# Mutational analysis of a minibinder against an acetyltransferase-like protein

The target is an acetyltransferase-like protein from actinomycetes, and the sequence studied may be a single domain of it. The binding site consists mainly of β-strands near its C-terminus and the adjoining loops. The binder is an 80-residue miniprotein.

Target sequence: MGELDHEQLIRWCSEFAAAVGEAPSVDAASWADTRFADKRFTFWEAPDGTPVSMAGSTSMVGGMIRVDPVYTPAHLRGRGYAGAVTIEVSRAALAAGATEVVLFTDPANTTSNALYQRIGYLPLTDFAGYDFRGVCG

Starting binder sequence: MEILEIMEDLNNPDYIYMIVDYSEDGKIVNGPLLKKRGSDSDFILRDADGKYTKISAKEVEKLLKKRKPSKIRPLFSIKN

Here is the predicted structure of the unmutated complex.
Amino acid sequence: MGELDHEQLIRWCSEFAAAVGEAPSVDAASWADTRFADKRFTFWEAPDGTPVSMAGSTSMVGGMIRVDPVYTPAHLRGRGYAGAVTIEVSRAALAAGATEVVLFTDPANTTSNALYQRIGYLPLTDFAGYDFRGVCG
Amino acid sequence: MEILEIMEDLNNPDYIYMIVDYSEDGKIVNGPLLKKRGSDSDFILRDADGKYTKISAKEVEKLLKKRKPSKIRPLFSIKN
Repeated sequence: MGELDHEQLIRWCSEFAAAVGEAPSVDAASWADTRFADKRFTFWEAPDGTPVSMAGSTSMVGGMIRVDPVYTPAHLRGRGYAGAVTIEVSRAALAAGATEVVLFTDPANTTSNALYQRIGYLPLTDFAGYDFRGVCG
Repeated sequence: MEILEIMEDLNNPDYIYMIVDYSEDGKIVNGPLLKKRGSDSDFILRDADGKYTKISAKEVEKLLKKRKPSKIRPLFSIKN
């Protein structure tokens, strides 16, 4: 990953975190490195080589890989880029020997949920999320 | 070790909890670490040095008793 890709990664991780209400405001680069340090990121590029979407994937544990995050900048959404990067990361994970690839979705985003099912993901059930990382401030 | 996020299965008979993130020595280690329903076994966590440690379902339950969930998320899965 080149220097430009690293700066892009930090920016997109920060934008993603802000969108989901996680980011501390003090040091975005340090926060992003800590929050996503154990993930491999895949970038989807336009034909001219410009990155347009990204997806992170975890290490394999018990034959399972989790895809998180999936991020497309707001001005590039609605063009299929998130689907494209998700297909690629999922395919690569299965090819690397994962027996199962999982992701958590946003129930309000019916377009993305329909896309994941077209890719071959099956909705299993709802999970209740408990967040312990934030402190008030 | 500090657990950062837990996901609790509300309906699926195969799973009770997933520890999705935890912190070890200032670094985040990402799960998926699943506990099946009716299992008495501990969660097996991988630390920053690649060694395995355990946390019990009872410890996870204690963490959840003090909290309300902040979100509901569907889990999607694809198998080989």

All structures are models, and every effect on binding comes from calculation rather than experiment. Initially, the binder's first strand runs along target residues 126–133, while its last strand pairs with target segments 99–105 and 122–129. Each design mutates the best binder so far, called the template. Residues belong to the binder unless marked as the target's.

## 1. I6T, G26L and F76D

I6, in the first strand, pairs with target Y130 and packs on target F132. G26 is a loop residue without a lasting contact. F76, in the last strand, pairs with target L103 and lies against target T105, Q117 and Y121–P123.

These mutations are predicted to make binding much weaker, and the template is kept. No reliable pose emerges. Shrinking I6 and putting a charge in a largely nonpolar pocket are both plausible causes.

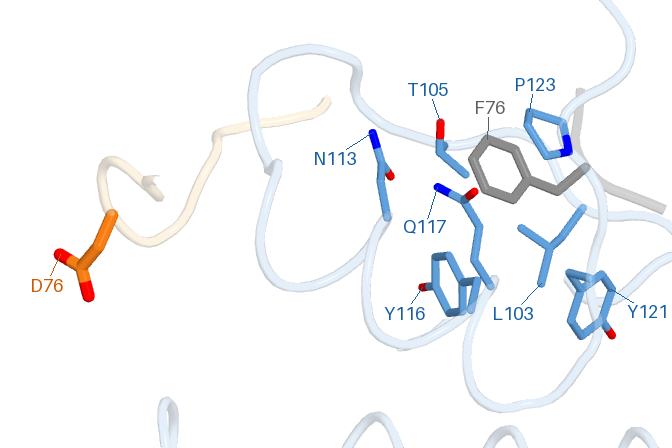
F76D laid onto the earlier pose near target L103, T105 and Y121, with the old side chain gray, the new one orange and target residues blue. Each close-up shows one of several predicted models, with close polar atoms joined by dashes; the text goes by what most predictions agree on, which may be fewer bonds.

## 2. P74K

P74, in the last strand, forms a backbone hydrogen bond with target T105 and touches target P107.

Compared with the template, P74K is a better predicted binder and replaces it. K74 keeps both contacts and adds a salt bridge to target D126. The charge pairing probably helps, and lysine also supplies the backbone NH that proline lacks.

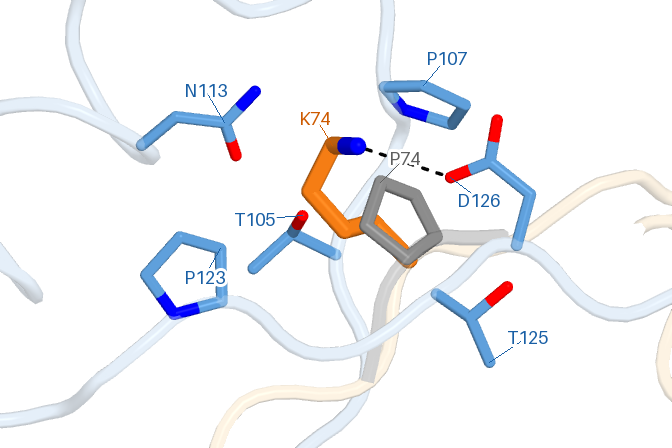
P74K with target T105, P107 and D126.

## 3. N30H, P32R and S41A

In the third strand, N30 rests on target T58, and P32 on target V61 and M64. S41, in a loop, has no persistent target contact.

The variant's affinity is estimated to exceed the template's, so all three mutations are carried forward. H30 retains target T58 and hydrogen-bonds to target R66 and, through its backbone, to target D38. R32 touches target M64, while A41 stays clear. The added polar contacts may explain the gain, although no mutation is isolated.

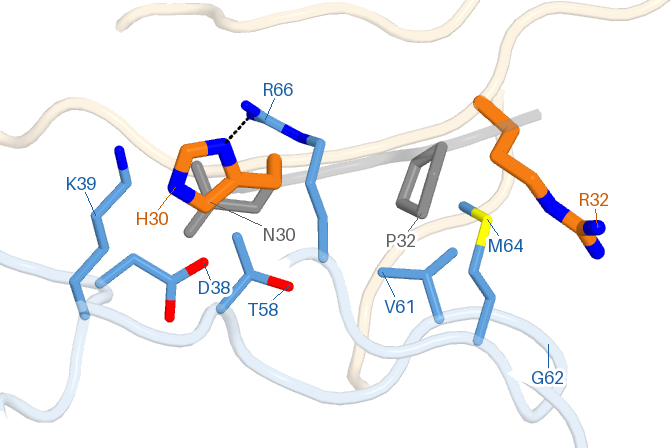
N30H and P32R with target D38, T58, M64 and R66.

## 4. D21Y

D21, in the second strand, forms salt bridges with target R66 and R133.

With D21Y, the interaction is expected to be strongly disfavored, and the template stands. Y21 finds no stable partner, and L4 and E5 lose their contacts with target F132 and R133. A bulky neutral ring cannot replace the charge pairing and appears to unsettle the neighboring strand.

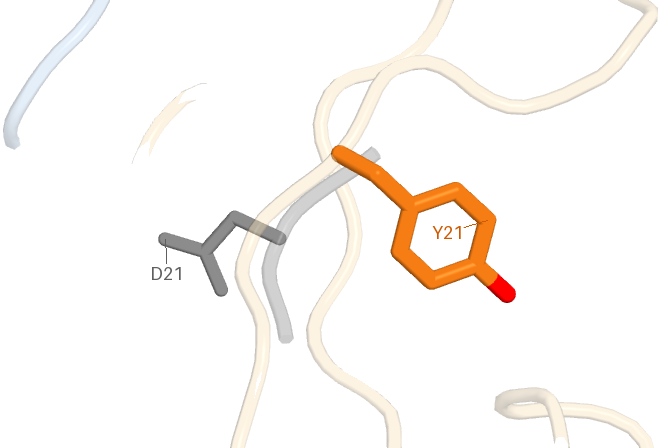
D21Y, with the old binder laid onto the new pose and no target residue close enough to draw.

## 5. A57F

A57 lies in the binder's helix, with no consistent target contact.

On this prediction, A57F would make essentially no difference to binding, and it is not adopted. F57 also stays off the target, so its larger surface presumably goes unused.

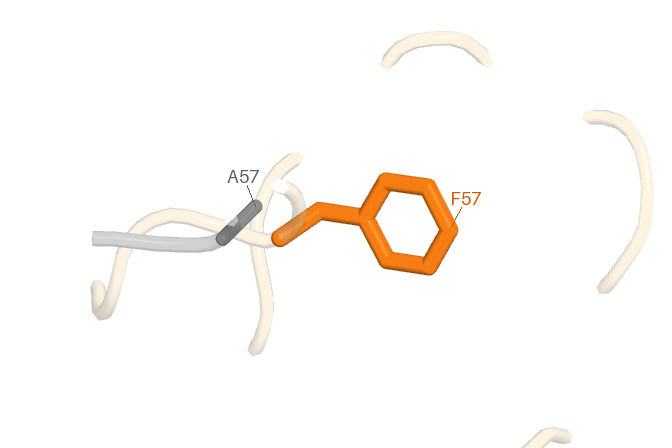
A57F, with no target residue near enough to draw.

## 6. I78L

I78, in the last strand, pairs with target V101 and packs against target V101, G120 and Y121.

The variant and the template are about equivalent in predicted binding, so I78 stays. L78 preserves the backbone pairing and trades packing on target V101 for target L94. This pocket seems to accept either aliphatic shape.

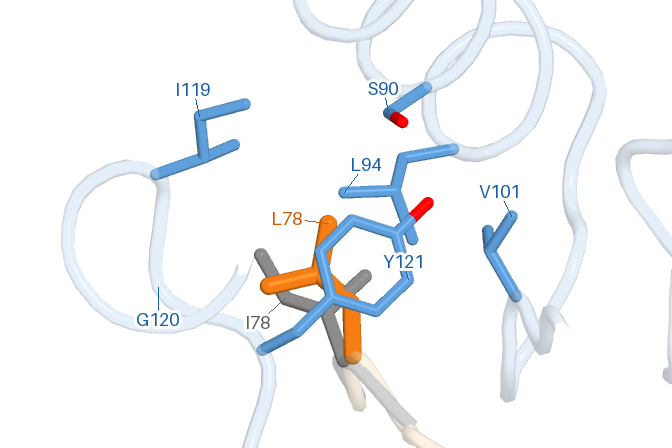
I78L with target L94, V101, G120 and Y121.

## 7. M7F, E8L and F76V

M7 packs on target F104, F127 and G129. E8 pairs with target A128 and hydrogen-bonds to target Y130. F76 fills the pocket bordered by target L103, T105, N113, Y116, Q117 and Y121–P123.

Affinity is estimated to fall far below the template's, and the mutations are dropped. F7 keeps the same partners, but L8 loses the bond to target Y130, and V76 no longer reaches target T105, N113, Y116 or Q117. Either loss could contribute.

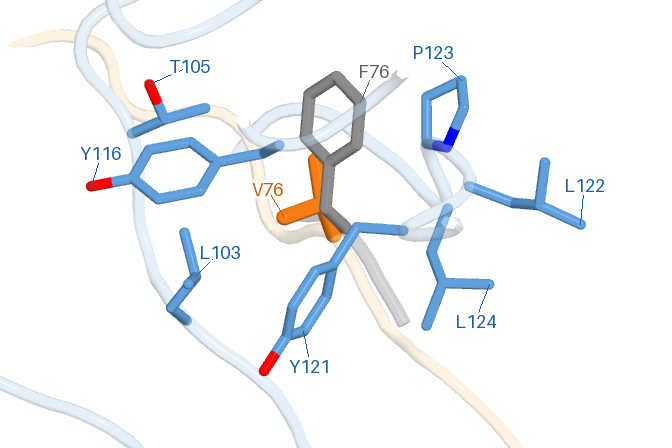
F76V with target L103, T105, Y116 and Y121.

## 8. V29Y, L34Y and F76N

In the third strand, V29 touches target D38 and L34 has no regular target contact. F76 occupies the pocket between target L103, T105 and Y121.

Interaction is expected to be favored in this variant, which becomes the template. Y29 only grazes target D38, and Y34 remains off the target. N76 covers less surface than phenylalanine but adds hydrogen bonds to target T105 and the backbone of target L103. These may compensate for lost packing, though the tyrosines could also contribute.

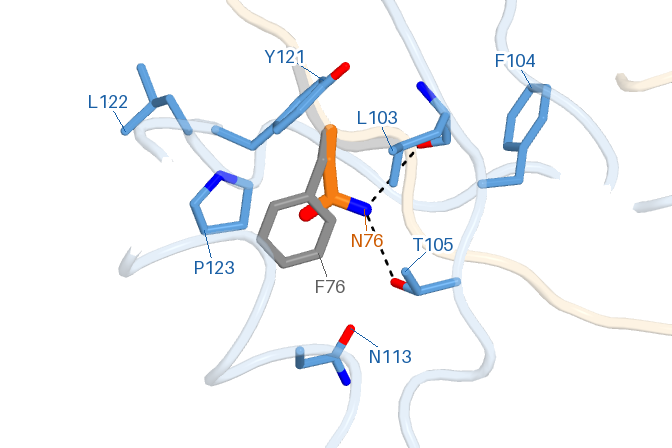
F76N with target L103, T105 and Y121.

## 9. Y29K, R32L and K74I

Y29 brushes target D38. R32 packs on target M64 and hydrogen-bonds to the backbone of target G62. K74 pairs with target T105 and forms a salt bridge with target D126.

The model predicts that these mutations would weaken binding, and none is retained. K29 remains marginal, L32 touches only target V61, and the salt bridge disappears. I74 takes up contacts typical of L75, including target V102, F104 and F127, suggesting that the last strand slips out of register.

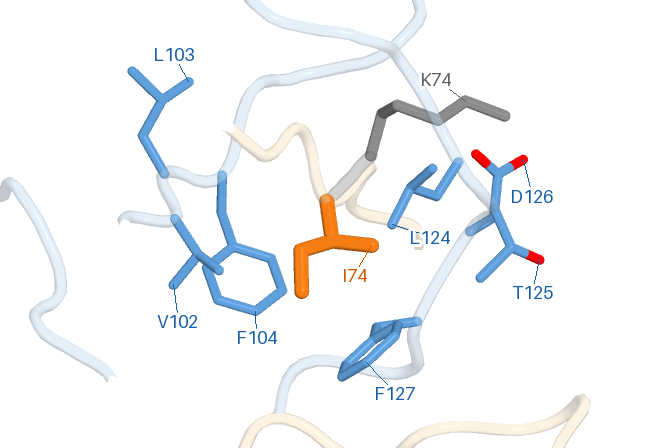
K74I with target V102, F104, D126 and F127.

## 10. I28M

I28, in the third strand, packs against target T34 and A37.

Relative to the template, I28M gives similar predicted binding and is set aside. M28 makes only glancing contacts with these residues and target R35, D38 and R133. This peripheral packing probably contributes little.

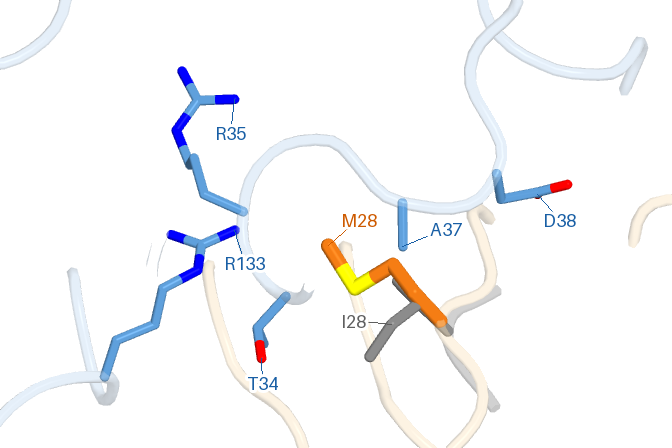
I28M with target T34, A37 and D38.

## 11. I19M

I19, in the second strand, sits against target M64, F104 and F127.

The estimated affinity of I19M is close to that of the template, which is kept. M19 touches the same residues, consistent with a hydrophobic patch that tolerates branched and unbranched chains.

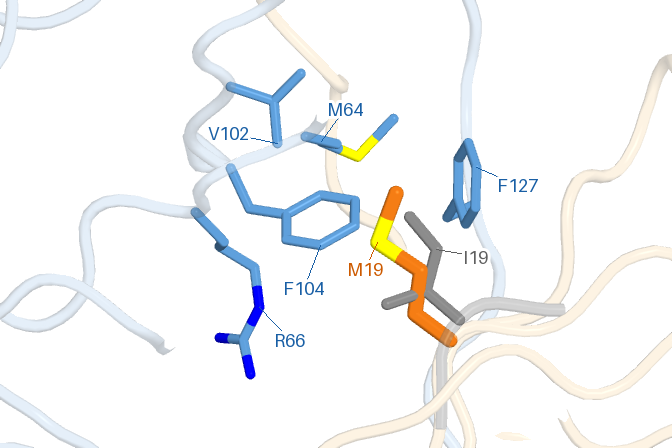
I19M with target M64, F104 and F127.

## 12. E5T, E8W and A48L

E5 forms a salt bridge with target R133, and E8 hydrogen-bonds to target Y130. A48, in a loop, skims target S59–V61.

The interaction is expected to be disfavored, so the template is unchanged. L48 packs on target S59 and V61, but T5 merely touches target D131, and W8 keeps only its backbone pairing with target A128. L10 also releases target D126. The polar losses along the first strand appear to outweigh the added packing.

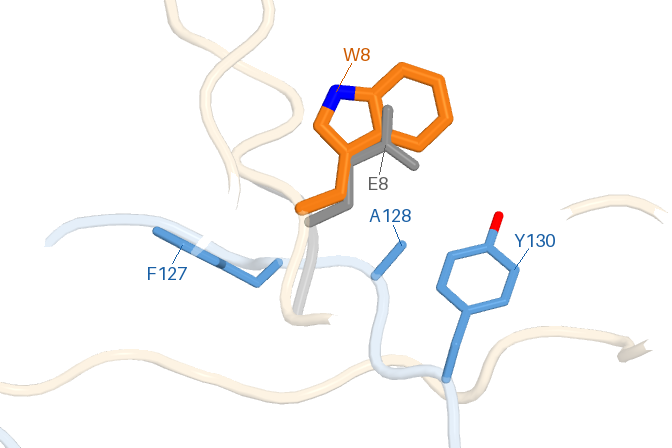
E8W with target F127, A128 and Y130.

## 13. E5D, D9N and L64K

E5 pairs its charge with target R133, D9 lies on target F127, and the helix residue L64 packs on target Y130.

On this prediction, binding would become much weaker, and the design is discarded. N9 and K64 keep their partners, but the shorter D5 loses the salt bridge and sits near the like-charged target D131. E8 also loses its bond to target Y130. Repulsion may contribute, as may a lysine replacing leucine against the ring.

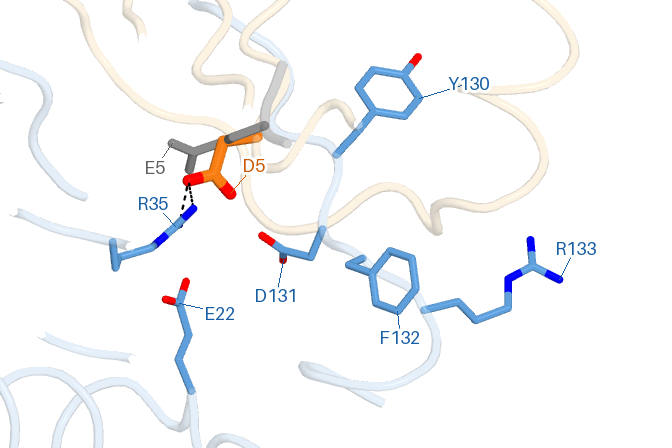
E5D with target D131 and R133.

## 14. L75I

L75 packs on target V102, F104 and F127, and its backbone pairs with target L124 and T125.

Predicted binding is comparable for L75I and the template, so leucine remains. I75 preserves these contacts and adds packing on target T125. Either isomer apparently covers the patch adequately.

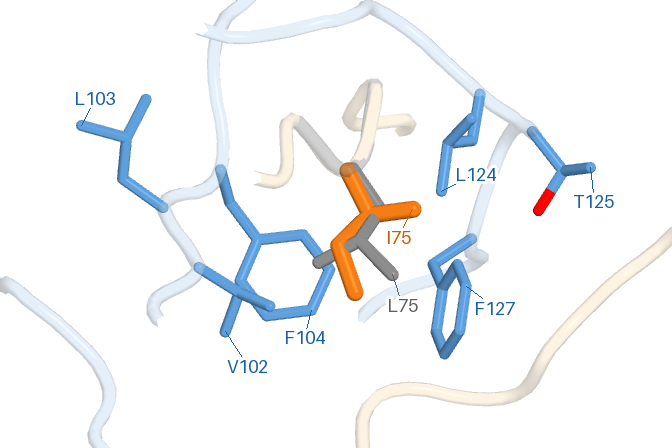
L75I with target V102, F104, T125 and F127.

## 15. L4W, I6F and L63W

L4 pairs with target F132 and R133. I6 packs on target Y130 and F132, and the helix residue L63 also touches target F132.

The variant's estimated affinity is far lower than the template's, and it is not taken forward. All three new rings contact target F132, but W4 loses target R133, F6 loses packing on target Y130, and E5 approaches target D131. Crowding probably distorts this end of the interface.

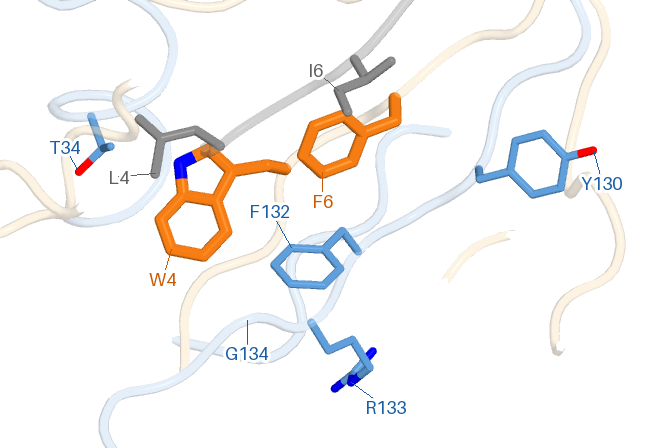
L4W and I6F with target Y130, F132 and R133.

## 16. D21Y

In the present template, D21 forms a salt bridge with target R66.

With tyrosine here, interaction is again expected to be strongly disfavored, and D21 is retained. Y21 has no lasting contact, and L4 loses its hold on target F132 and R133. The agreement with design 4 suggests that aspartate helps position the first strand as well as pairing with arginine.

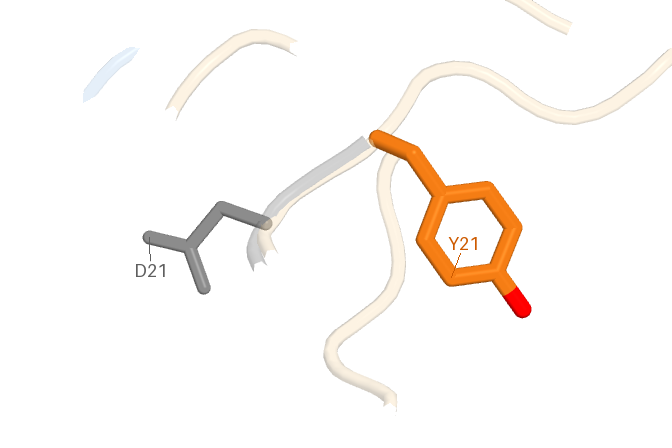
D21Y, with the earlier binder superimposed on the new pose and no target residue within drawing range.

## 17. L10W

L10, just beyond the first strand, forms a backbone hydrogen bond with target D126 and packs along target D126–A128.

L10W is predicted to leave binding about the same, and the template is kept. W10 touches only target A128. The contacts do not explain why these losses are tolerated.

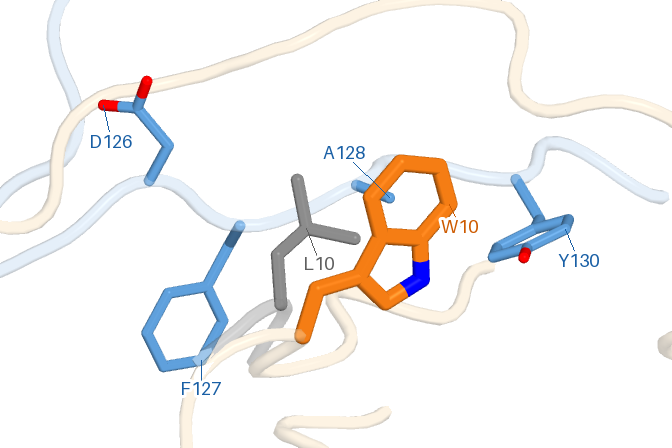
L10W with target D126, F127 and A128.

## 18. M7F, N76M and K79H

M7 touches target F104, F127 and G129. N76 hydrogen-bonds to target L103 and T105, and K79 rests on target E100.

Against the template, predicted binding is worse, and the mutations are left out. F7 loses target G129, while H79 stays on target E100. M76 packs more widely than asparagine but lacks its side-chain hydrogen bonds. Those bonds may matter, although both designs containing M7F also fare poorly.

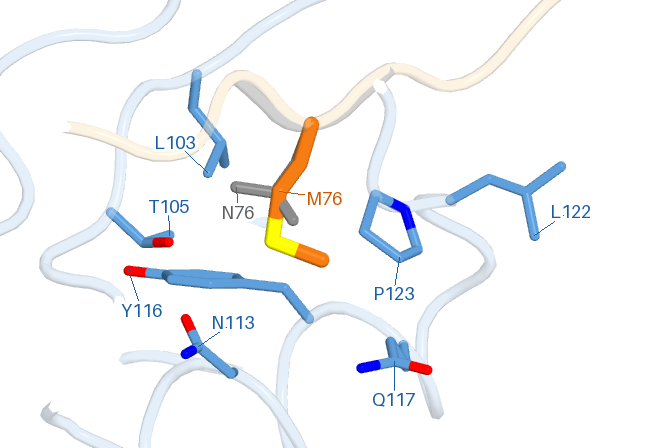
N76M with target L103, T105, Y116 and Q117.

## 19. E5N, I6E and R46Y

E5 forms the salt bridge to target R133, and I6 lies on target Y130 and F132. R46, in the fourth strand, lightly touches target V61 and G62.

Affinity is estimated to be lower than that of the template, which stands. Y46 packs on target V61 and G62, but N5 loses the salt bridge, and E6 puts a charge against the aromatic rings. L4 also loses its pairing with target F132. A loosened first strand is the likely cause.

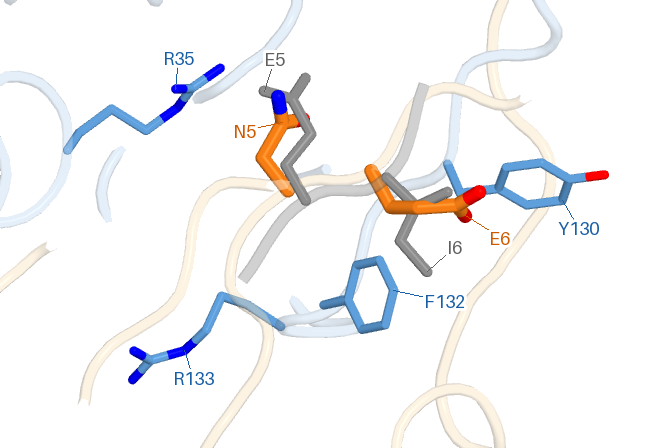
I6E and E5N with target Y130, F132 and R133.

## Best design and preferences of the target

Design 8 is the best overall. It carries V29Y, N30H, P32R, L34Y, S41A, P74K and F76N, has a confidently modeled interface, and is predicted to bind far better than the starting binder.

Final binder sequence: MEILEIMEDLNNPDYIYMIVDYSEDGKIYHGRLYKKRGSDADFILRDADGKYTKISAKEVEKLLKKRKPSKIRKLNSIKN

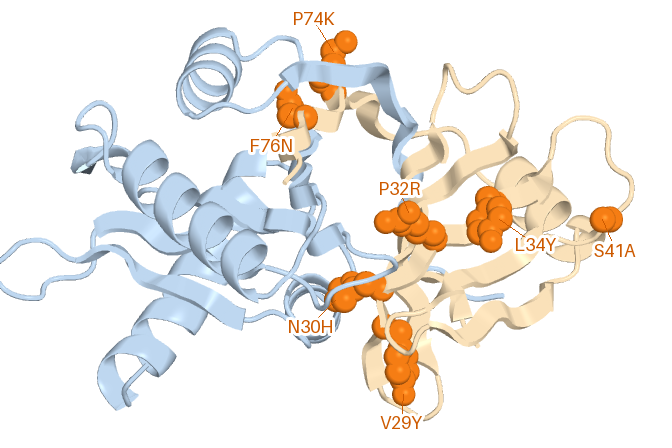
The final complex, with the target pale blue, the binder pale orange and side chains that differ from the start shown as orange spheres.

The predictions favor a binder that pairs backbone to backbone with the target's strands, chiefly through binder positions 4–10 and 70–80. Moderately sized hydrophobic side chains suit the adjacent surface: M7, I19 and L75 on target F104 and F127; I6, L63 and L64 around target Y130 and F132; and I78 by target Y121. Conservative exchanges at 19, 75 and 78 are tolerated without predicted gain.

Among polar contacts, single mutations support lysine at 74, opposite target D126, and aspartate at 21, opposite target R66. Combined mutations give less direct support to E5 against target R133, E8 against target Y130, H30 and R32 near target T58–M64, and a neutral hydrogen-bonding asparagine at 76.

The predictions argue against tyrosine at 21 and, more tentatively, against clustered aromatic rings around target F132, polar residues at 6, a shorter acid at 5, and aspartate or valine at 76. Added bulk away from the interface, as at 57, brings no predicted benefit on its own.